Engineer: The target is the bacterial ribonuclease VapC1: MLDTNIFSYLLKGSHGIDEKLRDSLKAGNNIVINPITYYEIKRGLIAIGATKKLEVFNEFCELFEIGKLTTEILDKSAEIYAGLRNKGKTIEDADVFIMAFSICNDYLLVTNNIKHFSDIEELDVENWV

The starting minibinder is: SRKARLRATVRAFVLIIQNGEKHLQLVLAMLIIKRYGLDDVRRVARKEIEATSPPSKRAAHLATLDEILAIAEADLKEANQ

Predicted starting complex, target first:
Amino acid sequence: MLDTNIFSYLLKGSHGIDEKLRDSLKAGNNIVINPITYYEIKRGLIAIGATKKLEVFNEFCELFEIGKLTTEILDKSAEIYAGLRNKGKTIEDADVFIMAFSICNDYLLVTNNIKHFSDIEELDVENWV
Amino acid sequence: SRKARLRATVRAFVLIIQNGEKHLQLVLAMLIIKRYGLDDVRRVARKEIEATSPPSKRAAHLATLDEILAIAEADLKEANQ
């Protein structure tokens, strides 16, 4: 599962994300886009009126699996938030949802910010940058 | 329909070729071939390039298509080993 920063690098052709994604596909893996990343990219394209890029992005997303915010994932998100809050940690809702997605589905989370997610033992994290 | 989705997806792929965005071409080709099959993707993509590429660039775009599809097919065969 790619976070927003990693997916943005893919679209820009930076940090060799295309090569890493190629290797993952050759290994037989599926690539999943989380719904927060989908929303964040799409809202940016709409805001600047990039209708041609939006068309390409929409068709590109048809080829990837887009994760769903199910009740199960929302329940897990609430548990993660409460546990971190009880430890005195401040966390954004977007990051809580991303963690819950990865844990509930046993996804590998690909991010350039491993330290942000490293305190959650249930979470498999990798940095492709 | 499946045919309409194939055309829409291939149109986006052809736009990426026409715009020279090399970093997306191979990954997208692998995903499209996996979904729709090489023969249908090649046929529809060649038709789209012939219809929409400027005459001065058409041969180059067709050559890029053939190269990318060949690499993507080879990569997908490795995935099945």

Where do they meet?

Analyst: On a mostly helical face of the target. Its Leu10, Leu21, Leu25, Val56, Phe60, Leu63 and Phe64 form a hydrophobic patch, flanked by basic Arg22 and Lys26 and acidic Glu55 and Glu59. Binder helix 2 covers the patch, helix 1 faces the acids and helix 4 the bases. All structures and effects on binding here are computed from a model's assessment of the interface, not measured.

Engineer: The first candidate mutates the binder with Leu26Tyr/Ile32Val/Asp75Glu. Leu26 rests on target Arg22, Ile32 on Leu63, and Asp75 forms salt bridges with Arg22 and Lys26. What happens?

Analyst: It is predicted to be damaging, so the start remains the running best. The model cannot place this binder reliably, which leaves no contacts to explain why.

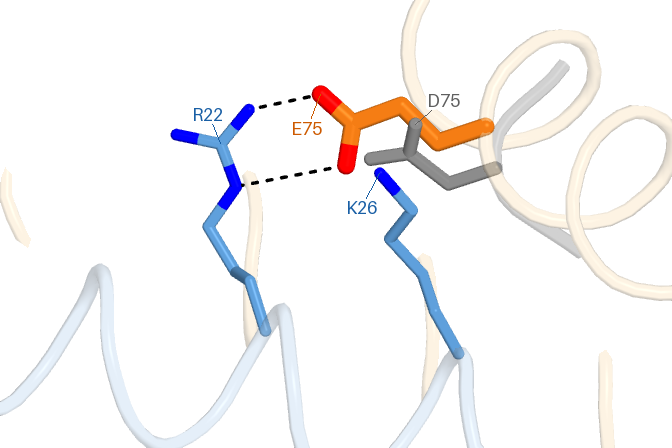
Asp75Glu near target Arg22 and Lys26, with the old side chain gray, the new one orange and target residues blue. In every panel, a dashed line is a polar contact in that particular model; the discussion ignores those that don't recur across predictions.

Engineer: What about Ala8Val/Leu24Tyr/Ile32Leu? Ala8 grazes target Glu59, Leu24 meets Leu10, and Ile32 meets Leu63.

Analyst: Binding is less likely, by the model, and the pose is uncertain. Tyrosine may be too bulky for position 24, but it is not tested alone.

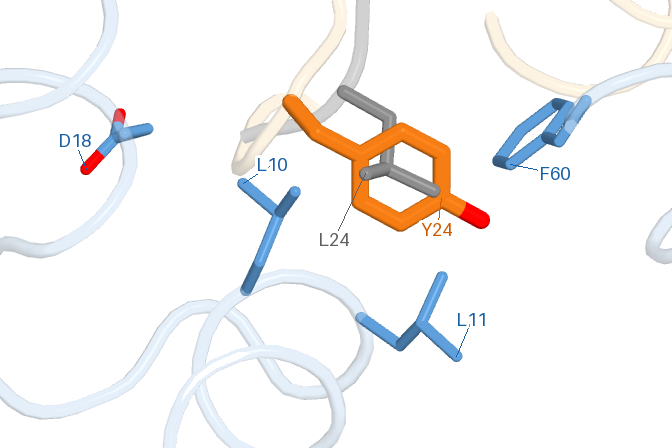
Leu24Tyr with target Leu10, Leu11, Asp18 and Phe60.

Engineer: And Leu26Phe/Leu31Tyr? Leu26 lies against target Arg22, and Leu31 nestles among Leu25, Leu63 and Phe64.

Analyst: The pair is predicted to be damaging, with no dependable pose. A large, hydroxyl-bearing ring could be awkward in that nonpolar hollow.

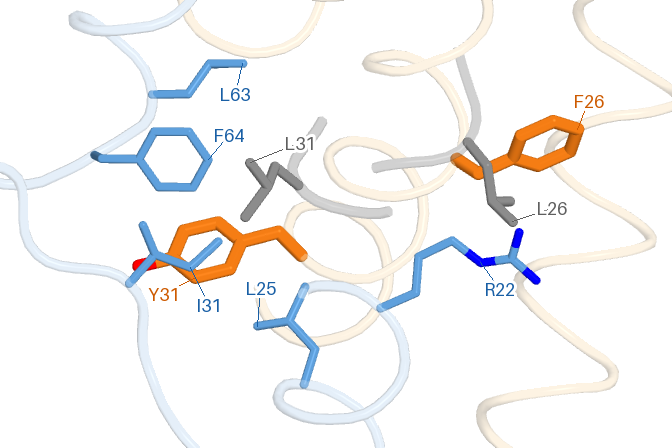
Leu31Tyr and Leu26Phe with target Arg22, Leu25, Leu63 and Phe64.

Engineer: Next is Asn19Asp/Lys34Pro/Arg35Lys/Ala79Arg. Asn19 has no lasting partner, Lys34 brushes target Asn30, Arg35 hydrogen-bonds to the Glu62 backbone, and Ala79 touches Lys26.

Analyst: These are predicted to be tolerated, without displacing the running best. Asp19 forms a salt bridge with target Lys52, Pro34 makes no contact, Lys35 keeps the backbone bond, and Arg79 touches Lys26 and Gly28. Extra contacts at the rim need not improve a design.

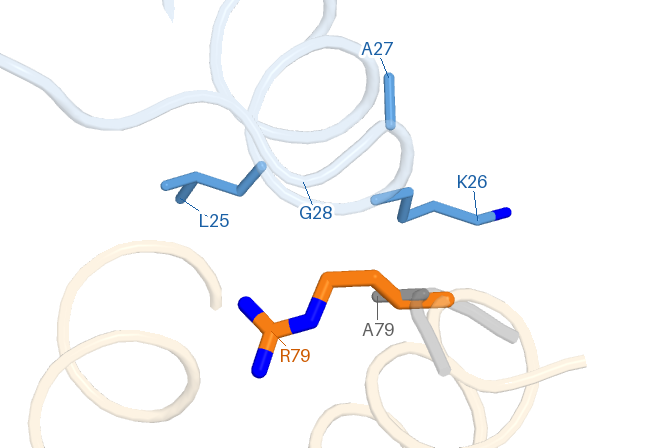
Ala79Arg beside target Leu25, Lys26, Ala27 and Gly28.

Engineer: How does Ala8Leu/Asn19Ser/Leu31Ala fare? Ala8 skims target Glu59, Asn19 is free, and Leu31 contacts Leu25, Leu63 and Phe64.

Analyst: The model finds it less likely to bind and settles on no pose. Alanine may leave that hollow underfilled. Both replacements of Leu31 so far accompany losses, though neither is isolated.

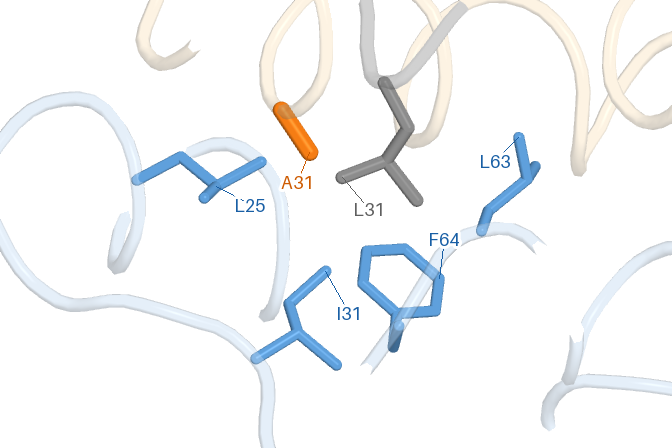
Leu31Ala with target Leu25, Leu63 and Phe64.

Engineer: Consider Thr9Met/Ala12Val/Leu15Val/Glu78Lys. Thr9 hydrogen-bonds to target Glu59 and touches Leu63, Ala12 sits against Glu59, Leu15 has no steady partner, and Glu78 pairs with Lys26.

Analyst: This set is predicted to be damaging, and its placement is unclear. Methionine cannot replace threonine's hydroxyl, and Lys78 would face a like charge; either might contribute.

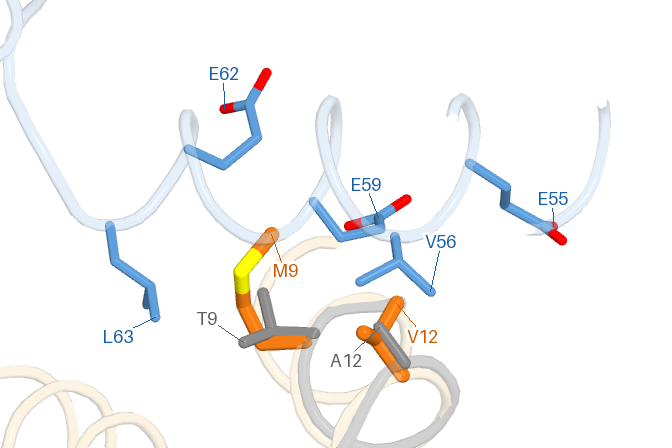
Thr9Met and Ala12Val near target Glu55, Val56, Glu59 and Leu63.

Engineer: What of Leu24Phe/Leu26Pro/Asp75Phe? The leucines touch target Leu10 and Arg22 respectively, and Asp75 pairs with Arg22 and Lys26.

Analyst: It is less likely to bind, by the model, with no trustworthy pose. Removing the acid that faces those bases is one plausible cause.

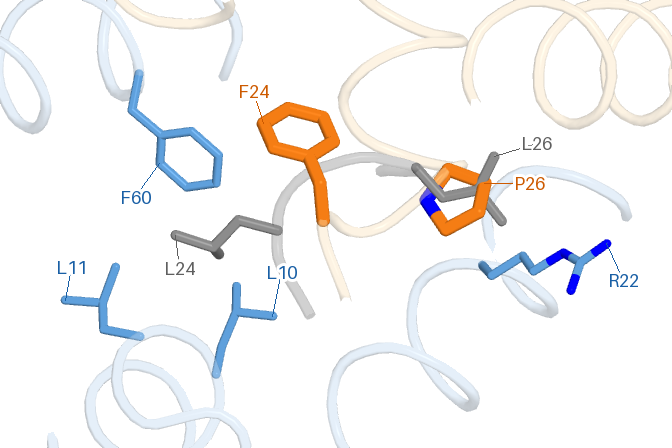
Leu24Phe and Leu26Pro, overlaid on the earlier design's pose, with target Leu10, Leu11, Arg22 and Phe60.

Engineer: Then Leu28Ile/Glu78His? Leu28 leans on target Phe60, and Glu78 forms a salt bridge with Lys26.

Analyst: The prediction is that they are damaging, so the start still stands. The pose is unresolved, though isoleucine's early branching might fit poorly against Phe60.

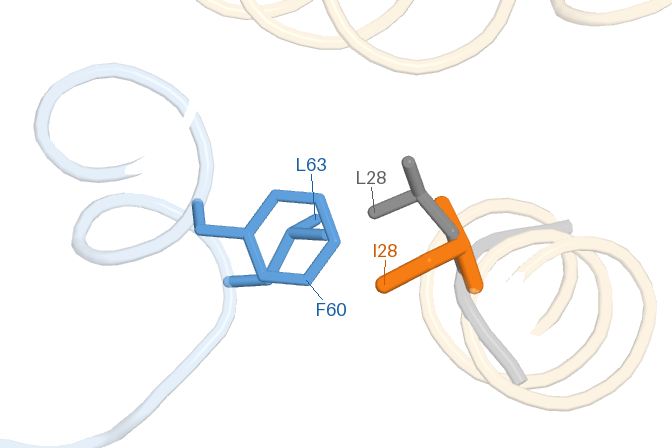
Leu28Ile with target Phe60 and Leu63.

Engineer: Take Ala8Arg/Leu28Phe/Met30His. Ala8 hardly reaches target Glu59, Leu28 meets Phe60, and Met30 meets Leu25.

Analyst: This is predicted to be advantageous and becomes the running best. Arg8 forms a salt bridge with Glu59, Phe28 spans Glu59, Phe60 and Leu63, and His30 stays on Leu25. Binder Val27 gains Phe60, while Leu31 loses Leu25 and Asp75 loses its Lys26 bridge. Charge pairing and broader hydrophobic coverage probably outweigh those losses.

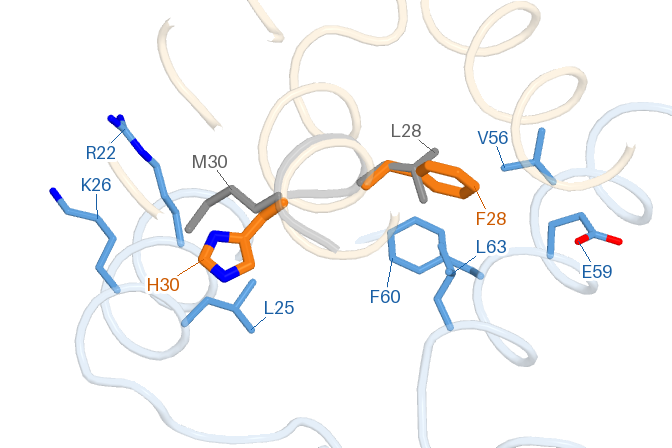
Leu28Phe and Met30His with target Leu25, Glu59, Phe60 and Leu63.

Engineer: On that design, what does Leu26Pro/Val27Ile/His30Met/Asp39Ser do? Leu26 contacts target Arg22; Val27 contacts Leu21, Arg22 and Phe60; His30 contacts Leu25; Asp39 has no partner.

Analyst: It is predicted to be tolerated, and the running best stays. Pro26 only skims Arg22, Ile27 adds Asp18, Met30 keeps Leu25, and Ser39 remains free. Binder Leu24 and Leu31 lose Phe60 while Leu15 gains Val56, so the changes may cancel. Histidine seems dispensable at 30.

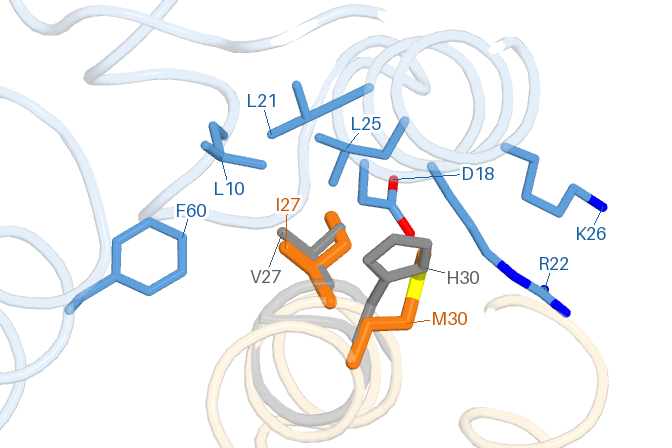
Val27Ile and His30Met with target Asp18, Leu21, Arg22, Leu25 and Phe60.

Engineer: And Arg11Phe/Ile32Leu/Arg35Leu? Arg11 pairs with target Glu55, Ile32 grazes Leu63, and Arg35 lies on Leu63 while hydrogen-bonding to its backbone and that of Glu62.

Analyst: The model rates it far less likely to bind and gives no firm pose. Hydrophobic side chains cannot make either arginine's polar bonds, which may explain the drop.

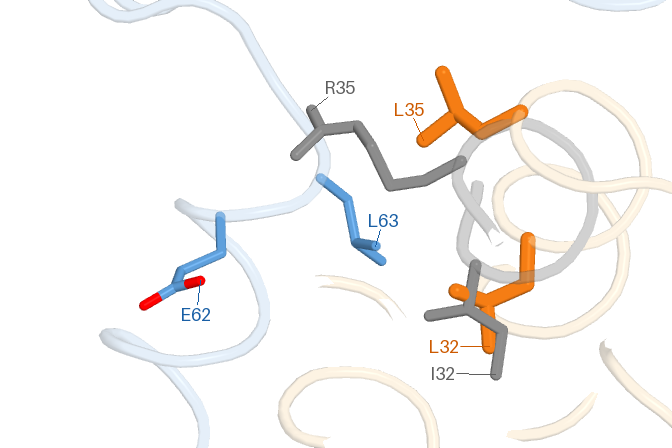
Arg35Leu and Ile32Leu with target Glu62 and Leu63.

Engineer: Now Ile32Val/Val44Ala/Glu78Ile. Ile32 brushes target Leu63, Val44 has no target contact, and Glu78 pairs with Lys26.

Analyst: Predicted to be advantageous, this candidate takes over as the running best. Val32 settles against Leu63, Ala44 stays free, and Ile78 rests on Lys26, perhaps along its hydrocarbon stem. That salt bridge appears expendable, and Val32 alone is unlikely to explain the first candidate's loss.

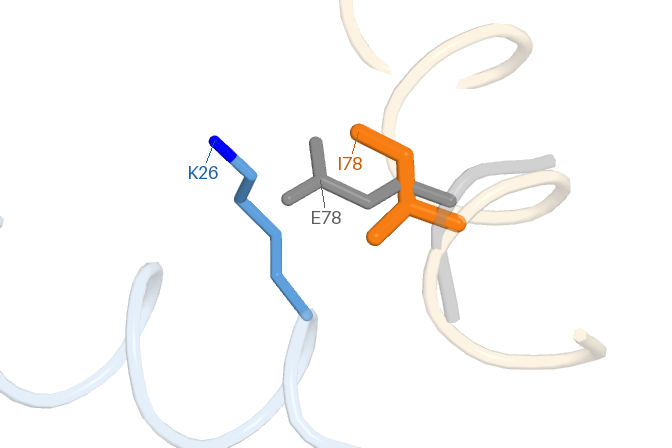
Glu78Ile beside target Lys26.

Engineer: What about Ala4Arg/Ala29Gly/Ala59Arg/Glu67Arg? None of these binder residues steadily touches the target.

Analyst: The result is more likely to bind, by the model, and is the new running best. The new residues make no lasting contacts either, and hydrogen bonds from binder Lys34 to target Asn30 and from Ala79 to the Lys26 backbone disappear. The contacts do not explain the gain.

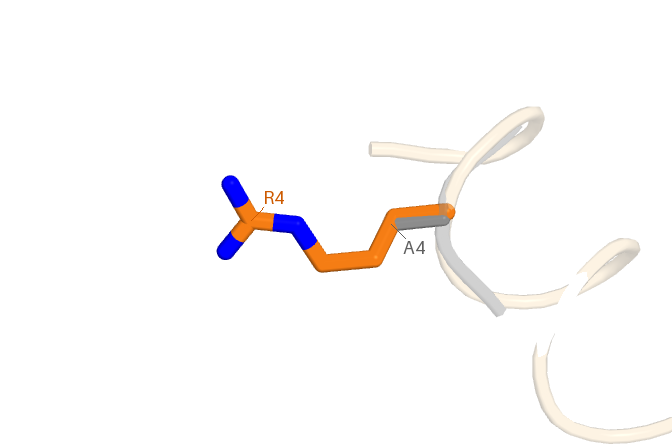
Ala4Arg, with no target residue close enough to be drawn.

Engineer: Next, Ile16Val/Ile68Val. Ile16 touches target Val56, and Ile68 has no target partner.

Analyst: The pair is predicted to be advantageous and joins the running best. Val16 keeps Val56 and Val68 stays free, so the contacts offer no clear reason.

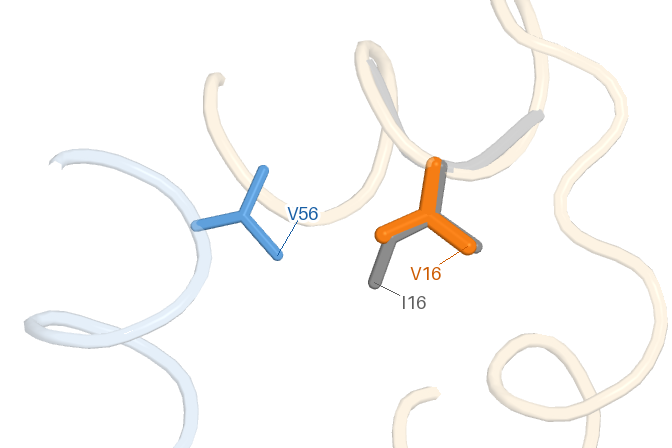
Ile16Val against target Val56.

Engineer: How about Phe28Leu/Asp75Asn/Ile78Thr/Ala79Pro? Phe28 covers target Glu59, Phe60 and Leu63, Asp75 again pairs with both Arg22 and Lys26, and Ile78 and Ala79 rest on Lys26.

Analyst: It is predicted to be severely damaging. Leu28 reaches only Phe60, Asn75 touches Lys26 without salt bridges, and Thr78 and Pro79 lose contact. Binder Arg8 also loses its Glu59 bridge. Arg5 gains one with target Glu62 and Val27 reaches Asp18, but these apparently cannot offset weakening both the core and the flanks.

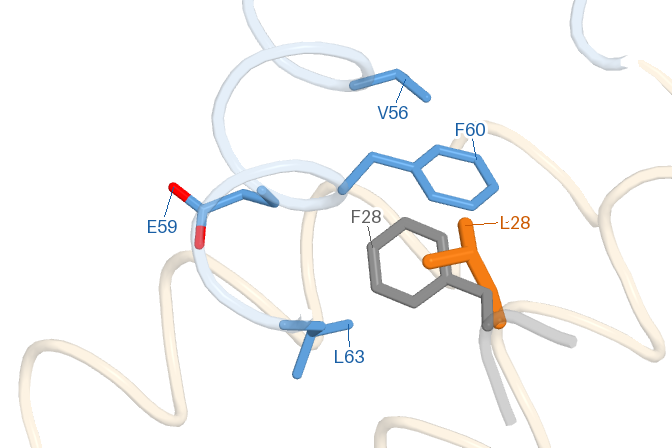
Phe28Leu with target Val56, Glu59, Phe60 and Leu63.

Engineer: And Arg8Tyr/Lys34Ser? Arg8 pairs with target Glu59, and Lys34 skims Asn30.

Analyst: Binding becomes less likely, by the model. Tyr8 only grazes Glu59, Ser34 loses contact, and Asp75 loses its Lys26 bridge. Although binder Arg5 picks up Glu59, the result suggests that position 8 is better placed to supply the charge.

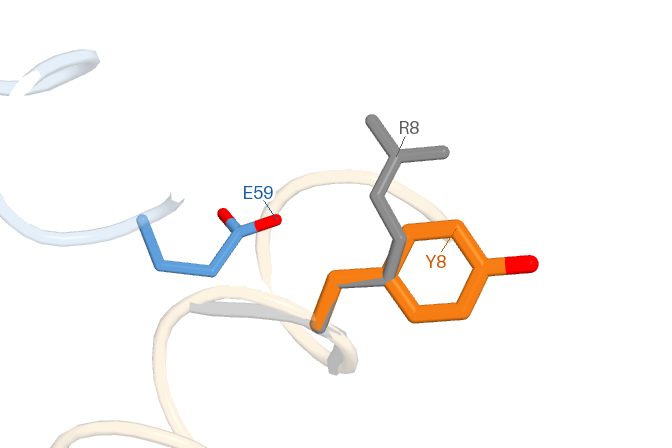
Arg8Tyr beside target Glu59.

Engineer: What does Leu24Phe/Ile71Met do? Leu24 meets target Leu10 and Phe60, and Ile71 brushes Arg22.

Analyst: It is predicted to be damaging. Phe24 adds target Leu11 and Val56, while Met71 still only brushes Arg22. Binder Ala12 gains Val56 and Leu31 gains Phe60, but Leu15 loses Glu55, Phe28 loses Glu59, and Asp75 loses its Lys26 bridge. The ring may shift the helices, consistent with the earlier losses involving aromatics here.

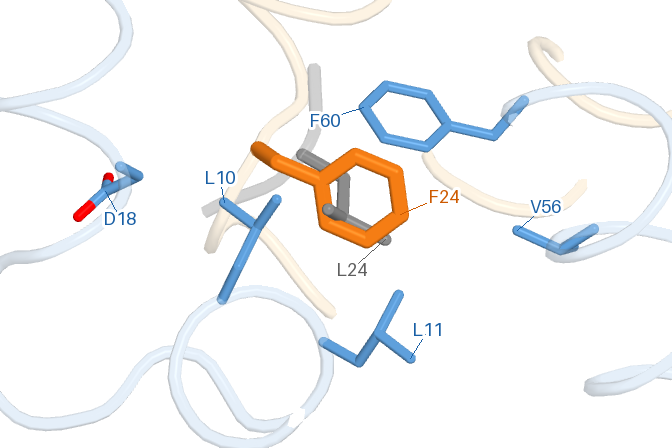
Leu24Phe among target Leu10, Leu11, Val56 and Phe60.

Engineer: What about Thr9Tyr/Arg11Leu? Thr9 hydrogen-bonds to target Glu59 and touches Leu63, and Arg11 pairs with Glu55.

Analyst: This is far less likely to bind, by the model, and has no reliable pose. Leucine cannot pair with Glu55, and tyrosine may be too long for threonine's role.

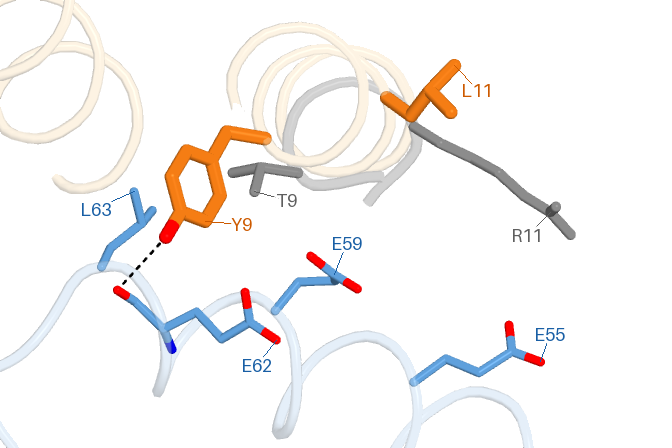
Thr9Tyr and Arg11Leu near target Glu55, Glu59, Glu62 and Leu63.

Engineer: Which design is best overall?

Analyst: The running best established by Ile16Val/Ile68Val: SRKRRLRRTVRAFVLVIQNGEKHLQLVFGHLVIKRYGLDDVRRAARKEIEATSPPSKRRAHLATLDRVLAIAEADLKIANQ

It also carries Ala8Arg/Leu28Phe/Met30His, Ile32Val/Val44Ala/Glu78Ile and Ala4Arg/Ala29Gly/Ala59Arg/Glu67Arg. The model is confident in its interface and rates it far more likely to bind than the start.

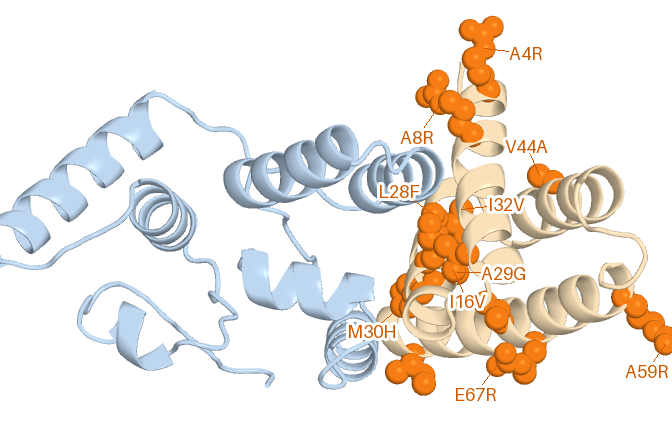
The final complex, with the target pale blue, the binder pale orange and side chains that differ from the start as orange spheres.

Engineer: So what does this target want from a binder?

Analyst: The predictions favor a fitted hydrophobic core with complementary charges on either side, though grouped mutations make individual credit uncertain. In the core, that means binder Phe28 over target Phe60 and Leu63, Leu31 among Leu25, Leu63 and Phe64, and aliphatic residues at 16, 24 and 27.

The target's acidic flank is best met by Arg8 and Thr9 at Glu59, Arg11 at Glu55, and arginine or lysine at 35 for the Glu62 backbone. Its basic flank suits Asp75 at Arg22 and Lys26, while position 78 can be hydrophobic.

The predictions disfavor aromatics at 24, replacing Leu31, shrinking Phe28, enlarging Thr9, and removing the charge at 8, 11, 35 or 75.